Antibody Fv design against the plasmid stabilization protein ParE

Target, ParE from Neorhizobium: MNILFTPEAADELEQVLERVSAVSPSGAKHISQRIEQILKYLAAFPYAGTNANRAGMRRLVVNPYPYAIYYSATDDFVTVLGVRHTAQNPADMPDAR

Starting Fv: VH: QVQLVQSGAEVKKPGSSVKVSCKASGGTARLPVISWVRQAPGQGLEWMGWIIRQEGKTNYAQKFQGRVIITADESSNTAYMELNSLKSEDTAVYYCAKRVVKVVYTANSLNYEYGQIWGQGTMVTVSS VL: DIVLTQTPLSLPVSLGDQASISCRSSQSLVDDDGDTYLHWYLQKPGQSPKLLIYKLSDRASGVPDRFSGSGSGTDFTLKISRVEAEDLGVYFCSQNLEYPRTTFGAGTKLELK

Structure prediction before any mutation:
Amino acid sequence: MNILFTPEAADELEQVLERVSAVSPSGAKHISQRIEQILKYLAAFPYAGTNANRAGMRRLVVNPYPYAIYYSATDDFVTVLGVRHTAQNPADMPDAR
Amino acid sequence: QVQLVQSGAEVKKPGSSVKVSCKASGGTARLPVISWVRQAPGQGLEWMGWIIRQEGKTNYAQKFQGRVIITADESSNTAYMELNSLKSEDTAVYYCAKRVVKVVYTANSLNYEYGQIWGQGTMVTVSS
Amino acid sequence: DIVLTQTPLSLPVSLGDQASISCRSSQSLVDDDGDTYLHWYLQKPGQSPKLLIYKLSDRASGVPDRFSGSGSGTDFTLKISRVEAEDLGVYFCSQNLEYPRTTFGAGTKLELK
């Protein structure tokens, strides 16, 4: 199954990595490696995440890091919709428009 | 297409201060981390310090500690570097720089392309 | 502070030559995860520096594959397989192992014979 990023989700991941690498280059490496593992997992098990606050949107926490991946799944694609810190206000998600 | 645009050249007297601005524009302009680097005429590059805007954290090179103040204004996407108690040895081009990360997901692999964007430089001349 | 020593300070070449620039660090630039925090910049006359290579061997976005970085924990080399006119300028190595502190080498001027 193929993984796609929306432009907004790609930008959010880029911002996370820019900020984390500024204080911990090794931390940014570890977070990015964990996210890749989760995306590979979602490619095999697209419905593993819990339901988010919108129909068709799912959420998976990037354990042990304080981030969550928001995504949707179809038969052909997993589309990453957002990457957010778990302590962020849920109303600030891209899908809250 | 993000660009860093710095304020214009300045001529200063010894003992005075200078404040150089660095504005991010174009694309998704953001300034989460900004570094300042200077280059005296005919010389190499010298890192002065940086700011992590969201956390308000600054870190300065020991040589400039006590003389440099780096700040940022979120509402204008502008960072500032102020250097106090200027000496003739402070004559240099002053640059701001920003790290960029581009995420690429292809062939079930998450790859990162790292880059850096520099401002055009601001010449500061300190002379009597 | 970690000192970076570049050699040579000037490197005259003909277009199409292979060029090799050395940088030596006073201490290892390898972190606990095995990453090497040695970077290379090019500054063309009248321009701002441009990142070429980060973390030893990774090319920055838009940098052609004729540029390659290699080395050990203390001895590093930037190679240009076929020098083109746009490659002329001053090359700096840089390190930030003691994050956020950064130091630069003195530079190597790549110039036509």
């Amino acid at each position: 199954m193929n993984i796609l990023f929306t432009p907004e989700a790609a930008d959010e991941l880029e911002q996370v990595l820019e900020r984390v690498s500024a204080v911990s280059p090794s931390g940014a490496k570890h977070i990015s490696q964990r996210i890749e593992q989760i995306l590979k997992y979602l490619a095999a098990f697209p419905y593993a995440g819990t339901n988010a606050n919108r129909a068709g949107m799912r959420r998976l926490v990037v354990n042990p890091y304080p981030y969550a991946i928001y995504y949707s799944a179809t038969d052909d694609f997993v589309t990453v919709l957002g990457v957010r810190h778990t302590a962020q206000n849920p109303a600030d998600m891209p899908d809250a428009r | 297409q993000v660009q860093l645009v710095q304020s214009g050249a300045e001529v200063k007297k010894p003992g005075s201060s200078v404040k150089v601005s660095c504005k991010a524009s174009g694309g998704t302009a953001r300034l989460p981390v900004i570094s300042w680097v200077r280059q005296a005429p005919g010389q190499g590059l010298e890192w002065m310090g940086w700011i992590i805007r969201q956390e308000g954290k600054t870190n300065y090179a020991q040589k400039f500690q006590g003389r440099v103040i780096i700040t940022a204004d979120e509402s204008s996407n502008t960072a500032y570097m102020e250097l106090n108690s200027l000496k003739s040895e402070d004559t240099a081009v002053y640059y701001c720089a920003k790290r960029v990360v581009k995420v690429v997901y292809t062939a079930n692999s998450l790859n990162y392309e790292y880059g850096q964007i520099w401002g055009q430089g601001t010449m500061v001349t300190v002379s009597s | 502070d970690i000192v970076l020593t570049q050699t040579p300070l000037s490197l005259p070449v003909s277009l199409g030559d292979q060029a090799s620039i050395s940088c030596r660090s006073s201490q290892s630039l390898v972190d606990d995860d095995g990453d090497t925090y040695l970077h290379w910049y090019l500054q063309k006359p009248g321009q701002s520096p441009k990142l070429l290579i980060y973390k030893l061997s990774d090319r920055a976005s838009g940098v052609p594959d004729r540029f390659s970085g290699s080395g050990s924990g203390t001895d590093f080399t930037l190679k240009i397989s076929r020098v083109e006119a746009e490659d002329l300028g001053v090359y700096f190595c840089s390190q930030n192992l003691e994050y956020p502190r950064t130091t630069f080498g003195a530079g190597t001027k790549l110039e036509l014979k």

The site is a mostly helical face of ParE, running from about Ala10 to Lys40, together with the strand residues Ile3 and Phe5. In the starting design, the third heavy-chain loop, CDR-H3, lies along Glu14, Leu17 and Glu18 and reaches a hydrophobic patch formed by Ile3, Phe5, Ile35 and Leu39. The light chain meets Pro25, Lys29 and His30.

Antibody residues are marked HC (heavy chain) or LC (light chain) and numbered sequentially along each chain; unmarked residues belong to ParE. Each mutant is made from, and compared with, the template, meaning the best design so far. All structures and binding effects described here are computed, and none has been measured.

1. With leucine in place of HC Trp50 and isoleucine in place of HC Val101, the mutant is about as likely to bind as the template, by the model. The smaller leucine loses the ring's contact with Ala22. The isoleucine still rests on Leu17 and Glu18, though without the backbone hydrogen bond to Glu18. HC Pro32 gains a contact with Gln15, which may offset these losses. The starting design remains the template.

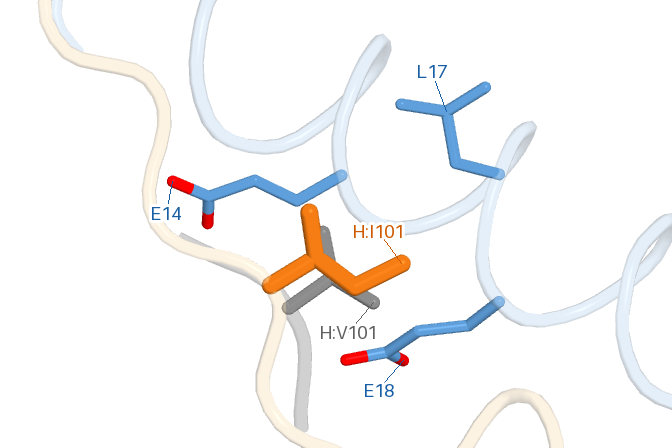
Isoleucine in place of HC Val101 beside Glu14, Leu17 and Glu18, with the old side chain gray, the new one orange and the target's residues blue. Only one of the repeated predictions is pictured each time, with dashes for its possible hydrogen bonds; a bond that most other predictions lack is treated as absent in the text.

2. Asparagine in place of HC Gln54, arginine in place of HC Tyr105 and isoleucine in place of LC Asp33 make binding less likely, by the model. No reliable pose emerges, so only the old contacts offer clues. HC Gln54 only grazes Arg19, but HC Tyr105 covers Ile3, Phe5 and Leu39, where a charge would be poorly accommodated. Isoleucine also cannot reproduce the hydrogen bond from LC Asp33 to His30. Either change could contribute.

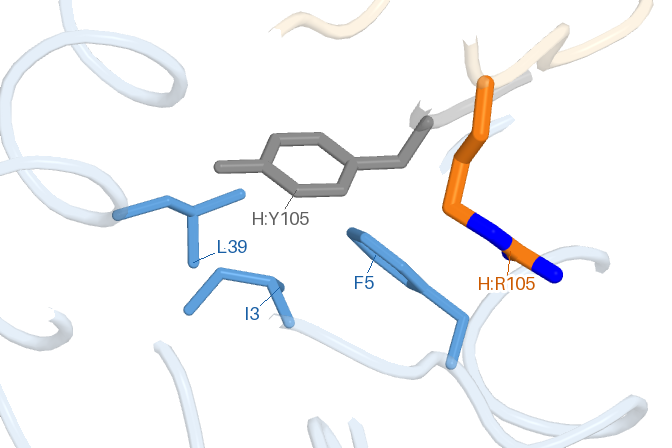
Arginine in place of HC Tyr105, with Ile3, Phe5 and Leu39.

3. This mutant carries proline in place of HC Val101, phenylalanine in place of HC Tyr105 and tyrosine in place of HC Asn108. The model finds it far less likely to bind and cannot place it with confidence. Proline is a plausible culprit: HC Val101 hydrogen-bonds to Glu18 through its backbone, and proline has no amide hydrogen to donate. The larger side chain at HC 108 could also crowd Glu36 and Lys40, which the asparagine only brushes.

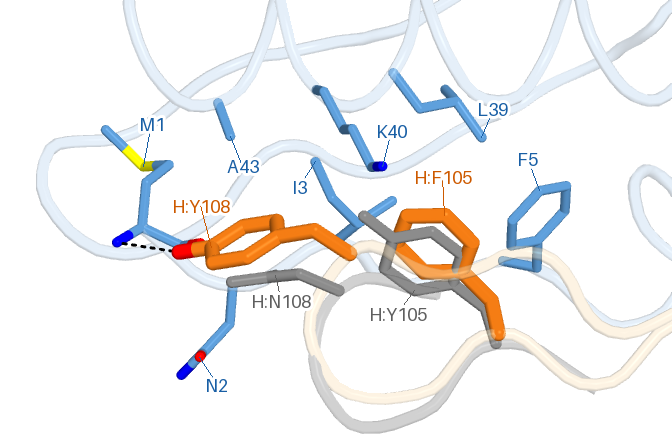
Phenylalanine in place of HC Tyr105 and tyrosine in place of HC Asn108, with target residues including Ile3, Phe5, Leu39 and Lys40.

4. Valine in place of HC Tyr105, threonine in place of LC Asp33 and tryptophan in place of LC Tyr99 leave the modelled chance of binding about level. Valine reaches only Phe5 in the hydrophobic patch, and HC Leu110 loses Ile35. Threonine trades the His30 hydrogen bond for packing against Lys29 and His30, while tryptophan moves from Ser21, Ala22 and Pro25 to Val23. New contacts, including a salt bridge from HC Arg30 to Glu14, may compensate. The template is unchanged.

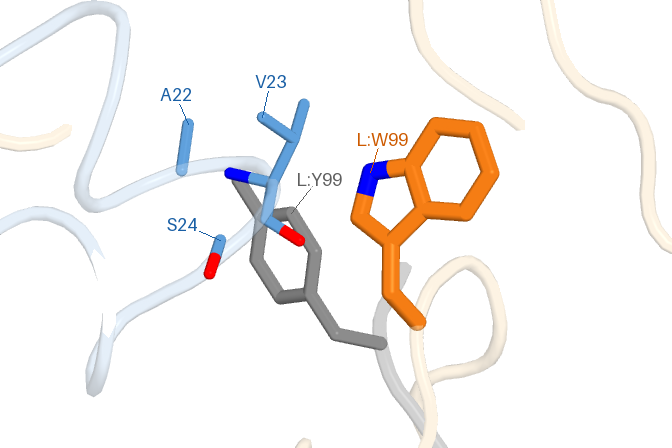
Tryptophan in place of LC Tyr99 near Ala22, Val23 and Ser24, with the old binder laid onto the new pose.

5. With leucine in place of HC Val100 and asparagine in place of LC Asp31, binding is neither more nor less likely, by the model. Both positions are peripheral, grazing Glu18 and Ser26 respectively before and after. Small gains nearby, such as a hydrogen bond from LC Tyr37 to the Ser26 backbone, bring no net benefit, and neither substitution is kept.

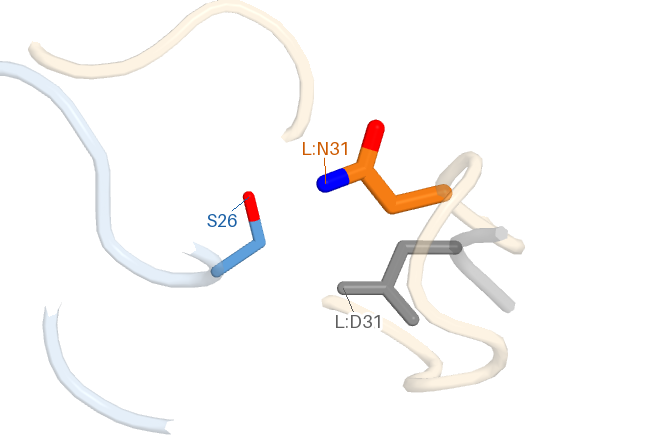
Asparagine in place of LC Asp31, beside Ser26.

6. Leucine in place of HC Ile52, alanine in place of HC Glu55 and tyrosine in place of HC Leu110 give a mutant that is less likely to bind, by the model. Its pose is uncertain. The first two positions make only glancing contact, with Val23 and Arg19. HC Leu110, however, fits against Phe5, Ile35 and Glu36 and holds Glu36 through its backbone. A long, rigid tyrosine may not fit there, although its effect is not isolated.

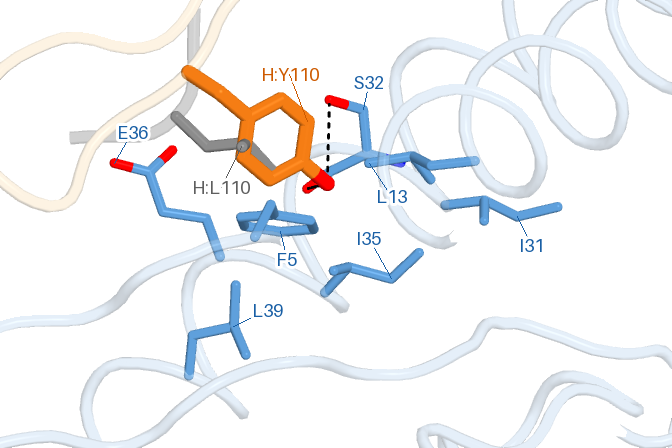
Tyrosine in place of HC Leu110, among target residues including Phe5, Leu13, Ile35 and Glu36.

7. Phenylalanine in place of both HC Tyr105 and LC Tyr99 makes little difference to the predicted likelihood of binding. The HC ring keeps Ile3 and Phe5 but loses Leu39. The LC ring keeps Pro25 but loses Ala22 and the hydrogen bond to the Ser21 backbone. Neither hydroxyl seems essential, which points to the other substitutions in mutant 3 as the source of its trouble. The template stays.

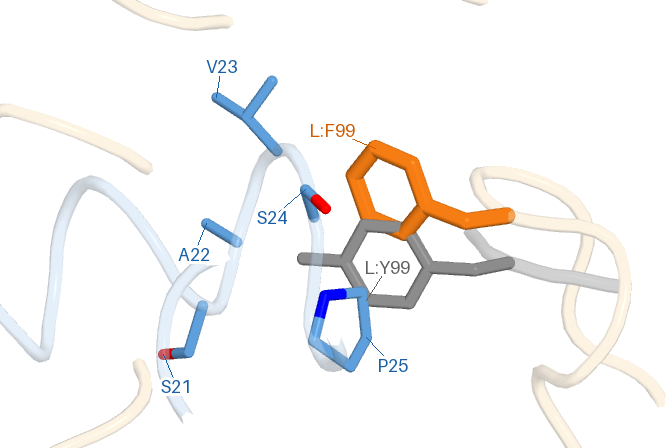
Phenylalanine in place of LC Tyr99, alongside Ser21 through Pro25.

8. The model rates a mutant with leucine in place of HC Val100 and glutamate in place of LC Asp33 about as likely to bind as the template. The leucine again hardly meets Glu18. Glutamate preserves the charge and the His30 hydrogen bond, and its longer chain also touches Ser26. Either acid appears to suit this spot, and the template is retained.

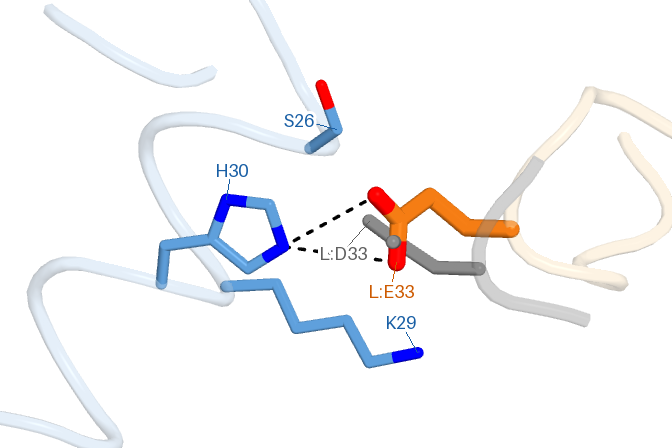
Glutamate in place of LC Asp33, with Ser26, Lys29 and His30.

9. Leucine in place of HC Tyr105 and serine in place of HC Asn108 leave binding about as likely as before, by the model. Leucine only skims Ile3, Leu4 and Phe5, and serine makes no lasting contact. HC Leu110 loses Ile35 and its backbone bond to Glu36, while HC Ile52 gains packing on Val23 and HC Arg99 on Ser21. An aromatic ring at HC 105 thus seems dispensable, though it covers the patch better. Neither substitution is carried forward.

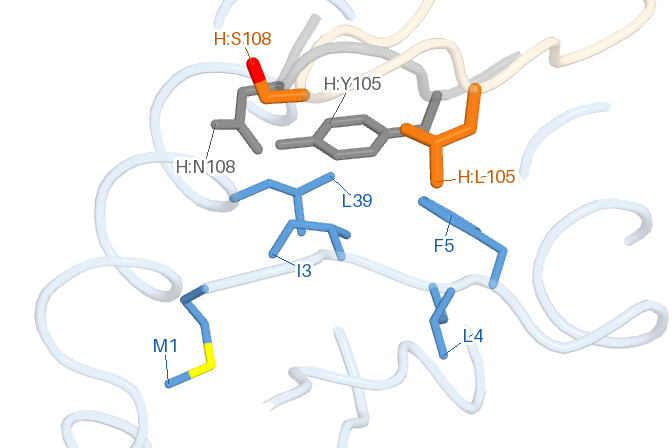
Leucine in place of HC Tyr105 and serine in place of HC Asn108, with Met1, Ile3, Leu4, Phe5 and Leu39.

10. With phenylalanine in place of HC Tyr105 and tyrosine in place of HC Ser109, the computed prospect of binding hardly moves. Phenylalanine again holds Ile3 and Phe5. The new tyrosine merely brushes Glu36 and Lys40, and the hydrogen bonds to Glu36 from HC 109 and the HC Leu110 backbone both disappear. These bonds apparently matter little here, and the template stands.

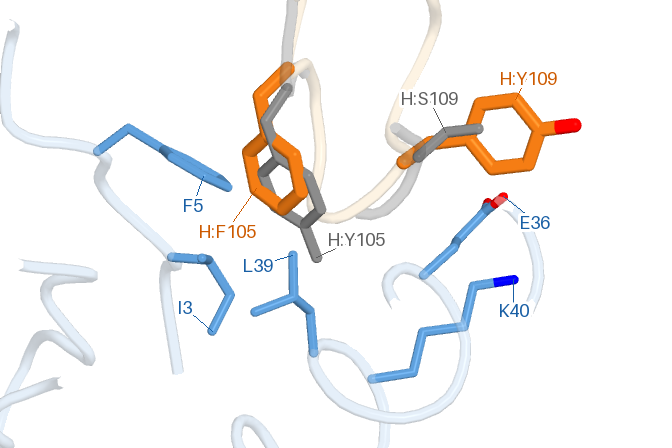
Phenylalanine in place of HC Tyr105 and tyrosine in place of HC Ser109, with Ile3, Phe5, Glu36, Leu39 and Lys40.

11. Histidine in place of HC Arg99, asparagine in place of HC Val101 and lysine in place of HC Leu110 lower the likelihood of binding, by the model. No dependable pose is found. The original residues hydrogen-bond to Ser21, lie against Leu17 and Glu18, and nestle beside Phe5 and Ile35, respectively. Putting polar or charged groups on the two greasy contacts is a likely cause, but the three effects cannot be separated.

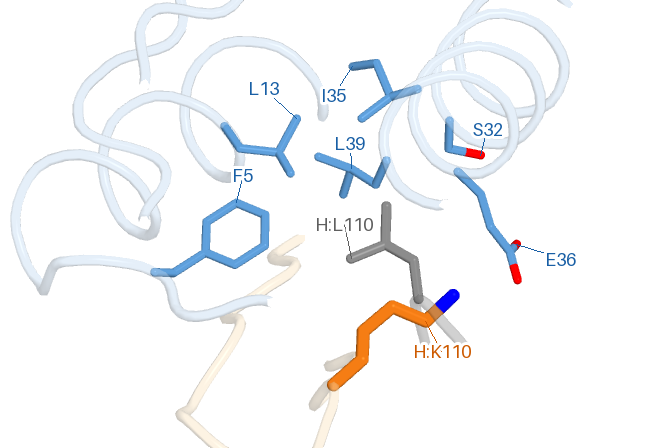
Lysine in place of HC Leu110 near Phe5, Ile35, Glu36 and Leu39, with the mutant laid onto the earlier design's pose.

12. Tyrosine in place of HC Gln54 and threonine in place of HC Gly115 yield a mutant no more or less likely to bind, by the model. The ring lies against Arg19, which glutamine only grazes, and HC 115 stays clear of the target. Extra contact at this edge is evidently not enough, and the starting design is still the template.

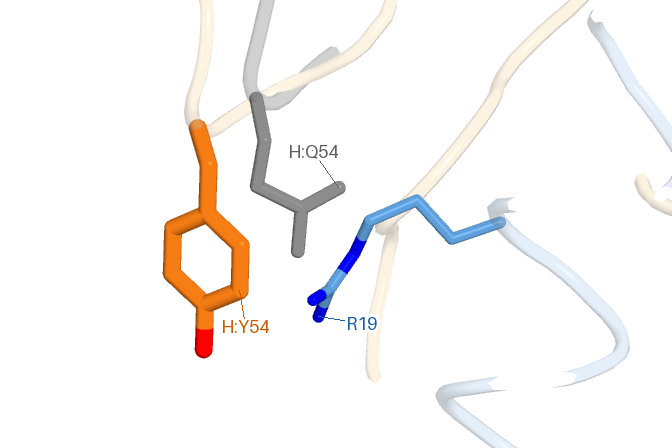
Tyrosine in place of HC Gln54, beside Arg19.

13. With leucine in place of HC Gln54, proline in place of HC Arg99 and isoleucine in place of HC Val101, the mutant is far more likely to bind, by the model. Proline gives up the hydrogen bond to Ser21 and sits against Glu18. Isoleucine keeps valine's packing on Leu17 and Glu18 and its backbone bond, while leucine remains marginal at Arg19. HC Ile52 now packs against Arg19 and Val23, and LC Asp33 pairs with Lys29, though LC Tyr99 loses Pro25. Proline may stiffen the base of CDR-H3 in a shape that fits the helix, but no substitution is isolated. This mutant becomes the template.

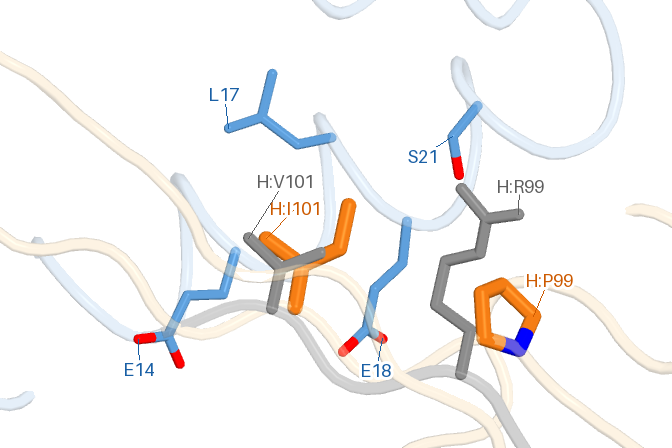
Isoleucine in place of HC Val101 and proline in place of HC Arg99, with Glu14, Leu17, Glu18 and Ser21.

14. Methionine in place of HC Leu31 and threonine in place of HC Ser109 make binding more likely, by the model. Their own contacts do not explain it: HC 31 has no lasting contact, and HC 109 only brushes Glu36 with either side chain. The effect may pass through their neighbours, since HC Arg30 gains salt bridges to Glu14 and Glu18 and HC Asn108 settles against Lys40. Both substitutions join the template.

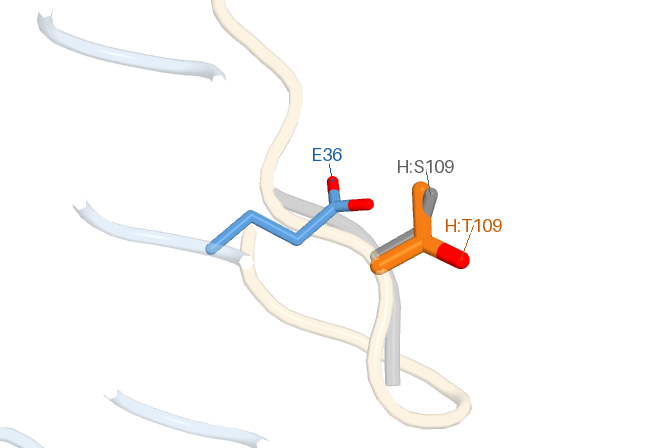
Threonine in place of HC Ser109, beside Glu36.

15. This mutant has methionine in place of HC Lys102, phenylalanine in place of HC Tyr114 and glutamate in place of LC Asp35. By the model, it is far less likely to bind. The HC positions still only graze Glu14 and Ser21, and glutamate keeps the Lys29 salt bridge. LC Asp33 loses its hydrogen bond to His30, but the loop gains contacts with Ser26 and Lys29. These shifts hardly account for so large a drop; losing a positive charge near Glu14 is one possible factor. The template is kept.

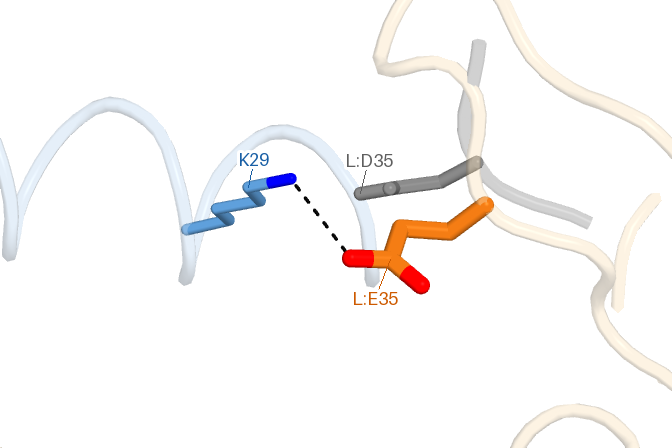
Glutamate in place of LC Asp35, beside Lys29.

16. Binding is less likely, by the model, with leucine in place of HC Ile52 and tyrosine in place of LC Asp33. Leucine keeps Val23 but loses Arg19. Tyrosine rests on His30 without hydrogen-bonding to it, and the neighbouring LC Asp35 loses its Lys29 salt bridge. New hydrogen bonds to Ser26 apparently do not make up for this. Both positions also change in earlier unfavorable mutants, so either could be responsible, and the template is unchanged.

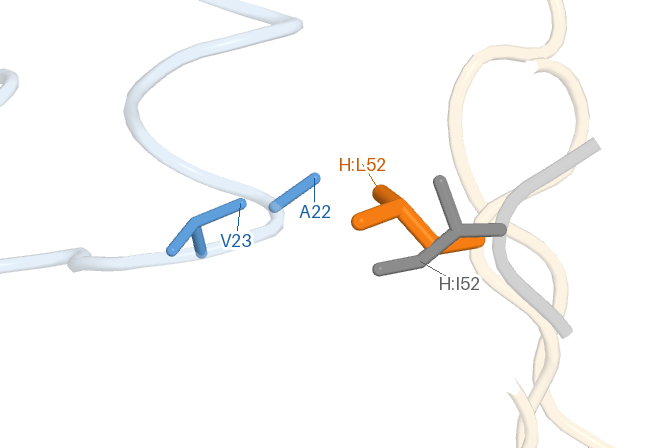
Leucine in place of HC Ile52 near Ala22 and Val23, with the old binder laid onto the new pose.

17. Arginine in place of HC Pro99 and valine in place of HC Ile101, both reversions, make the mutant far less likely to bind, by the model. Arginine recovers the Ser21 hydrogen bond but gives up proline's packing on Glu18, and HC Ile52 loses Arg19. Valine makes the same contacts as isoleucine. Since HC Leu54 is still present, the reverted pair is what matters here. Proline is probably the larger part, as isoleucine brings no gain in mutant 1, though there it accompanies another substitution. The template keeps both.

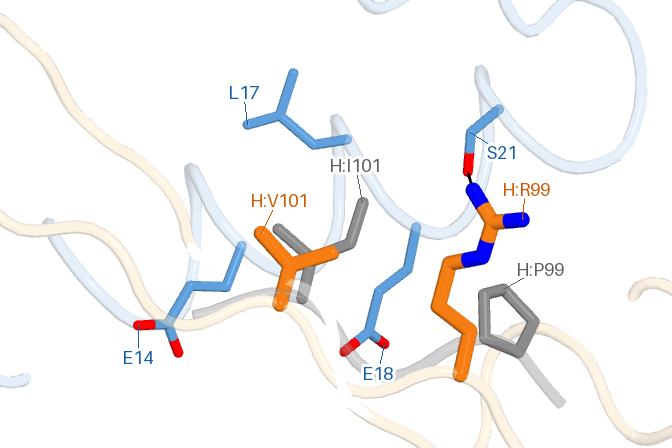
Valine in place of HC Ile101 and arginine in place of HC Pro99, with Glu14, Leu17, Glu18 and Ser21.

18. Histidine in place of HC Val104 and serine in place of LC Pro100 give a mutant that is more likely to bind, by the model. Neither position holds a contact with ParE before or after, so the effect is presumably one of loop shape. Nearby, HC Val103 extends to Ala10, and LC Glu98 packs against and hydrogen-bonds to Ser24. HC Arg30 loses both salt bridges and HC Pro32 loses Glu18, which suggests these contacts are expendable. Both substitutions are kept.

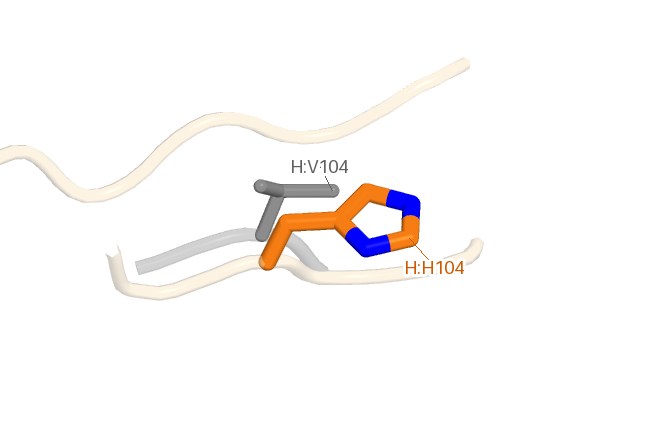
Histidine in place of HC Val104, with no target residue close enough to be drawn.

Mutant 18 is the best design overall. By the model, it is far more likely to bind than the start, and its interface is predicted with confidence. It carries HC Met31, Leu54, Pro99, Ile101, His104 and Thr109, along with LC Ser100.

Final Fv: VH: QVQLVQSGAEVKKPGSSVKVSCKASGGTARMPVISWVRQAPGQGLEWMGWIIRLEGKTNYAQKFQGRVIITADESSNTAYMELNSLKSEDTAVYYCAKPVIKVHYTANTLNYEYGQIWGQGTMVTVSS VL: DIVLTQTPLSLPVSLGDQASISCRSSQSLVDDDGDTYLHWYLQKPGQSPKLLIYKLSDRASGVPDRFSGSGSGTDFTLKISRVEAEDLGVYFCSQNLEYSRTTFGAGTKLELK

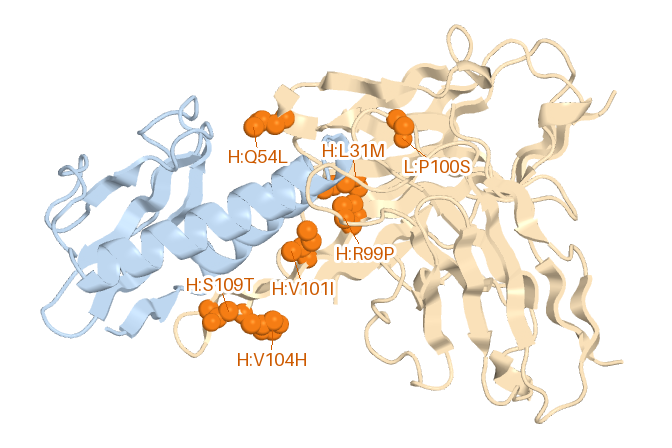
The whole final complex, with ParE pale blue, the Fv pale orange and the side chains that differ from the start as orange spheres.

The predictions favor a CDR-H3 that lays nonpolar side chains along ParE while its backbone hydrogen-bonds to Glu14, Glu18 and Glu36. The best-supported feature is HC Pro99 paired with HC Ile101, against Leu17 and Glu18, with HC Lys98 supplying a salt bridge to Glu18. HC Val103 covers Ala10 and Leu13, HC Leu110 fits against Leu13 and Ile35, and HC Tyr112 rests on Leu17 and Ser32. HC 105 suits an uncharged, hydrophobic residue over Ile3, Phe5 and Leu39; tyrosine covers most, but phenylalanine, leucine and valine are tolerated.

Around that core, the model favors isoleucine at HC 52 against Arg19 and Val23, and acidic residues at LC 33 and 35 facing Lys29 and His30, although threonine is accepted at LC 33. In the final design, HC Glu55 also pairs with Arg19, and LC Glu98 bonds to Ser24 and Ser26. Positions beside the contact residues deserve attention, since some predicted gains come from side chains that never engage the target.

The predictions argue against proline or asparagine at HC 101, arginine at HC 105, tyrosine or lysine at HC 110, leucine at HC 52, large hydrophobic residues at LC 33, and the combination of HC Met102, HC Phe114 and LC Glu35. All of these cautions come from mutants with several substitutions, so none is established for a single residue.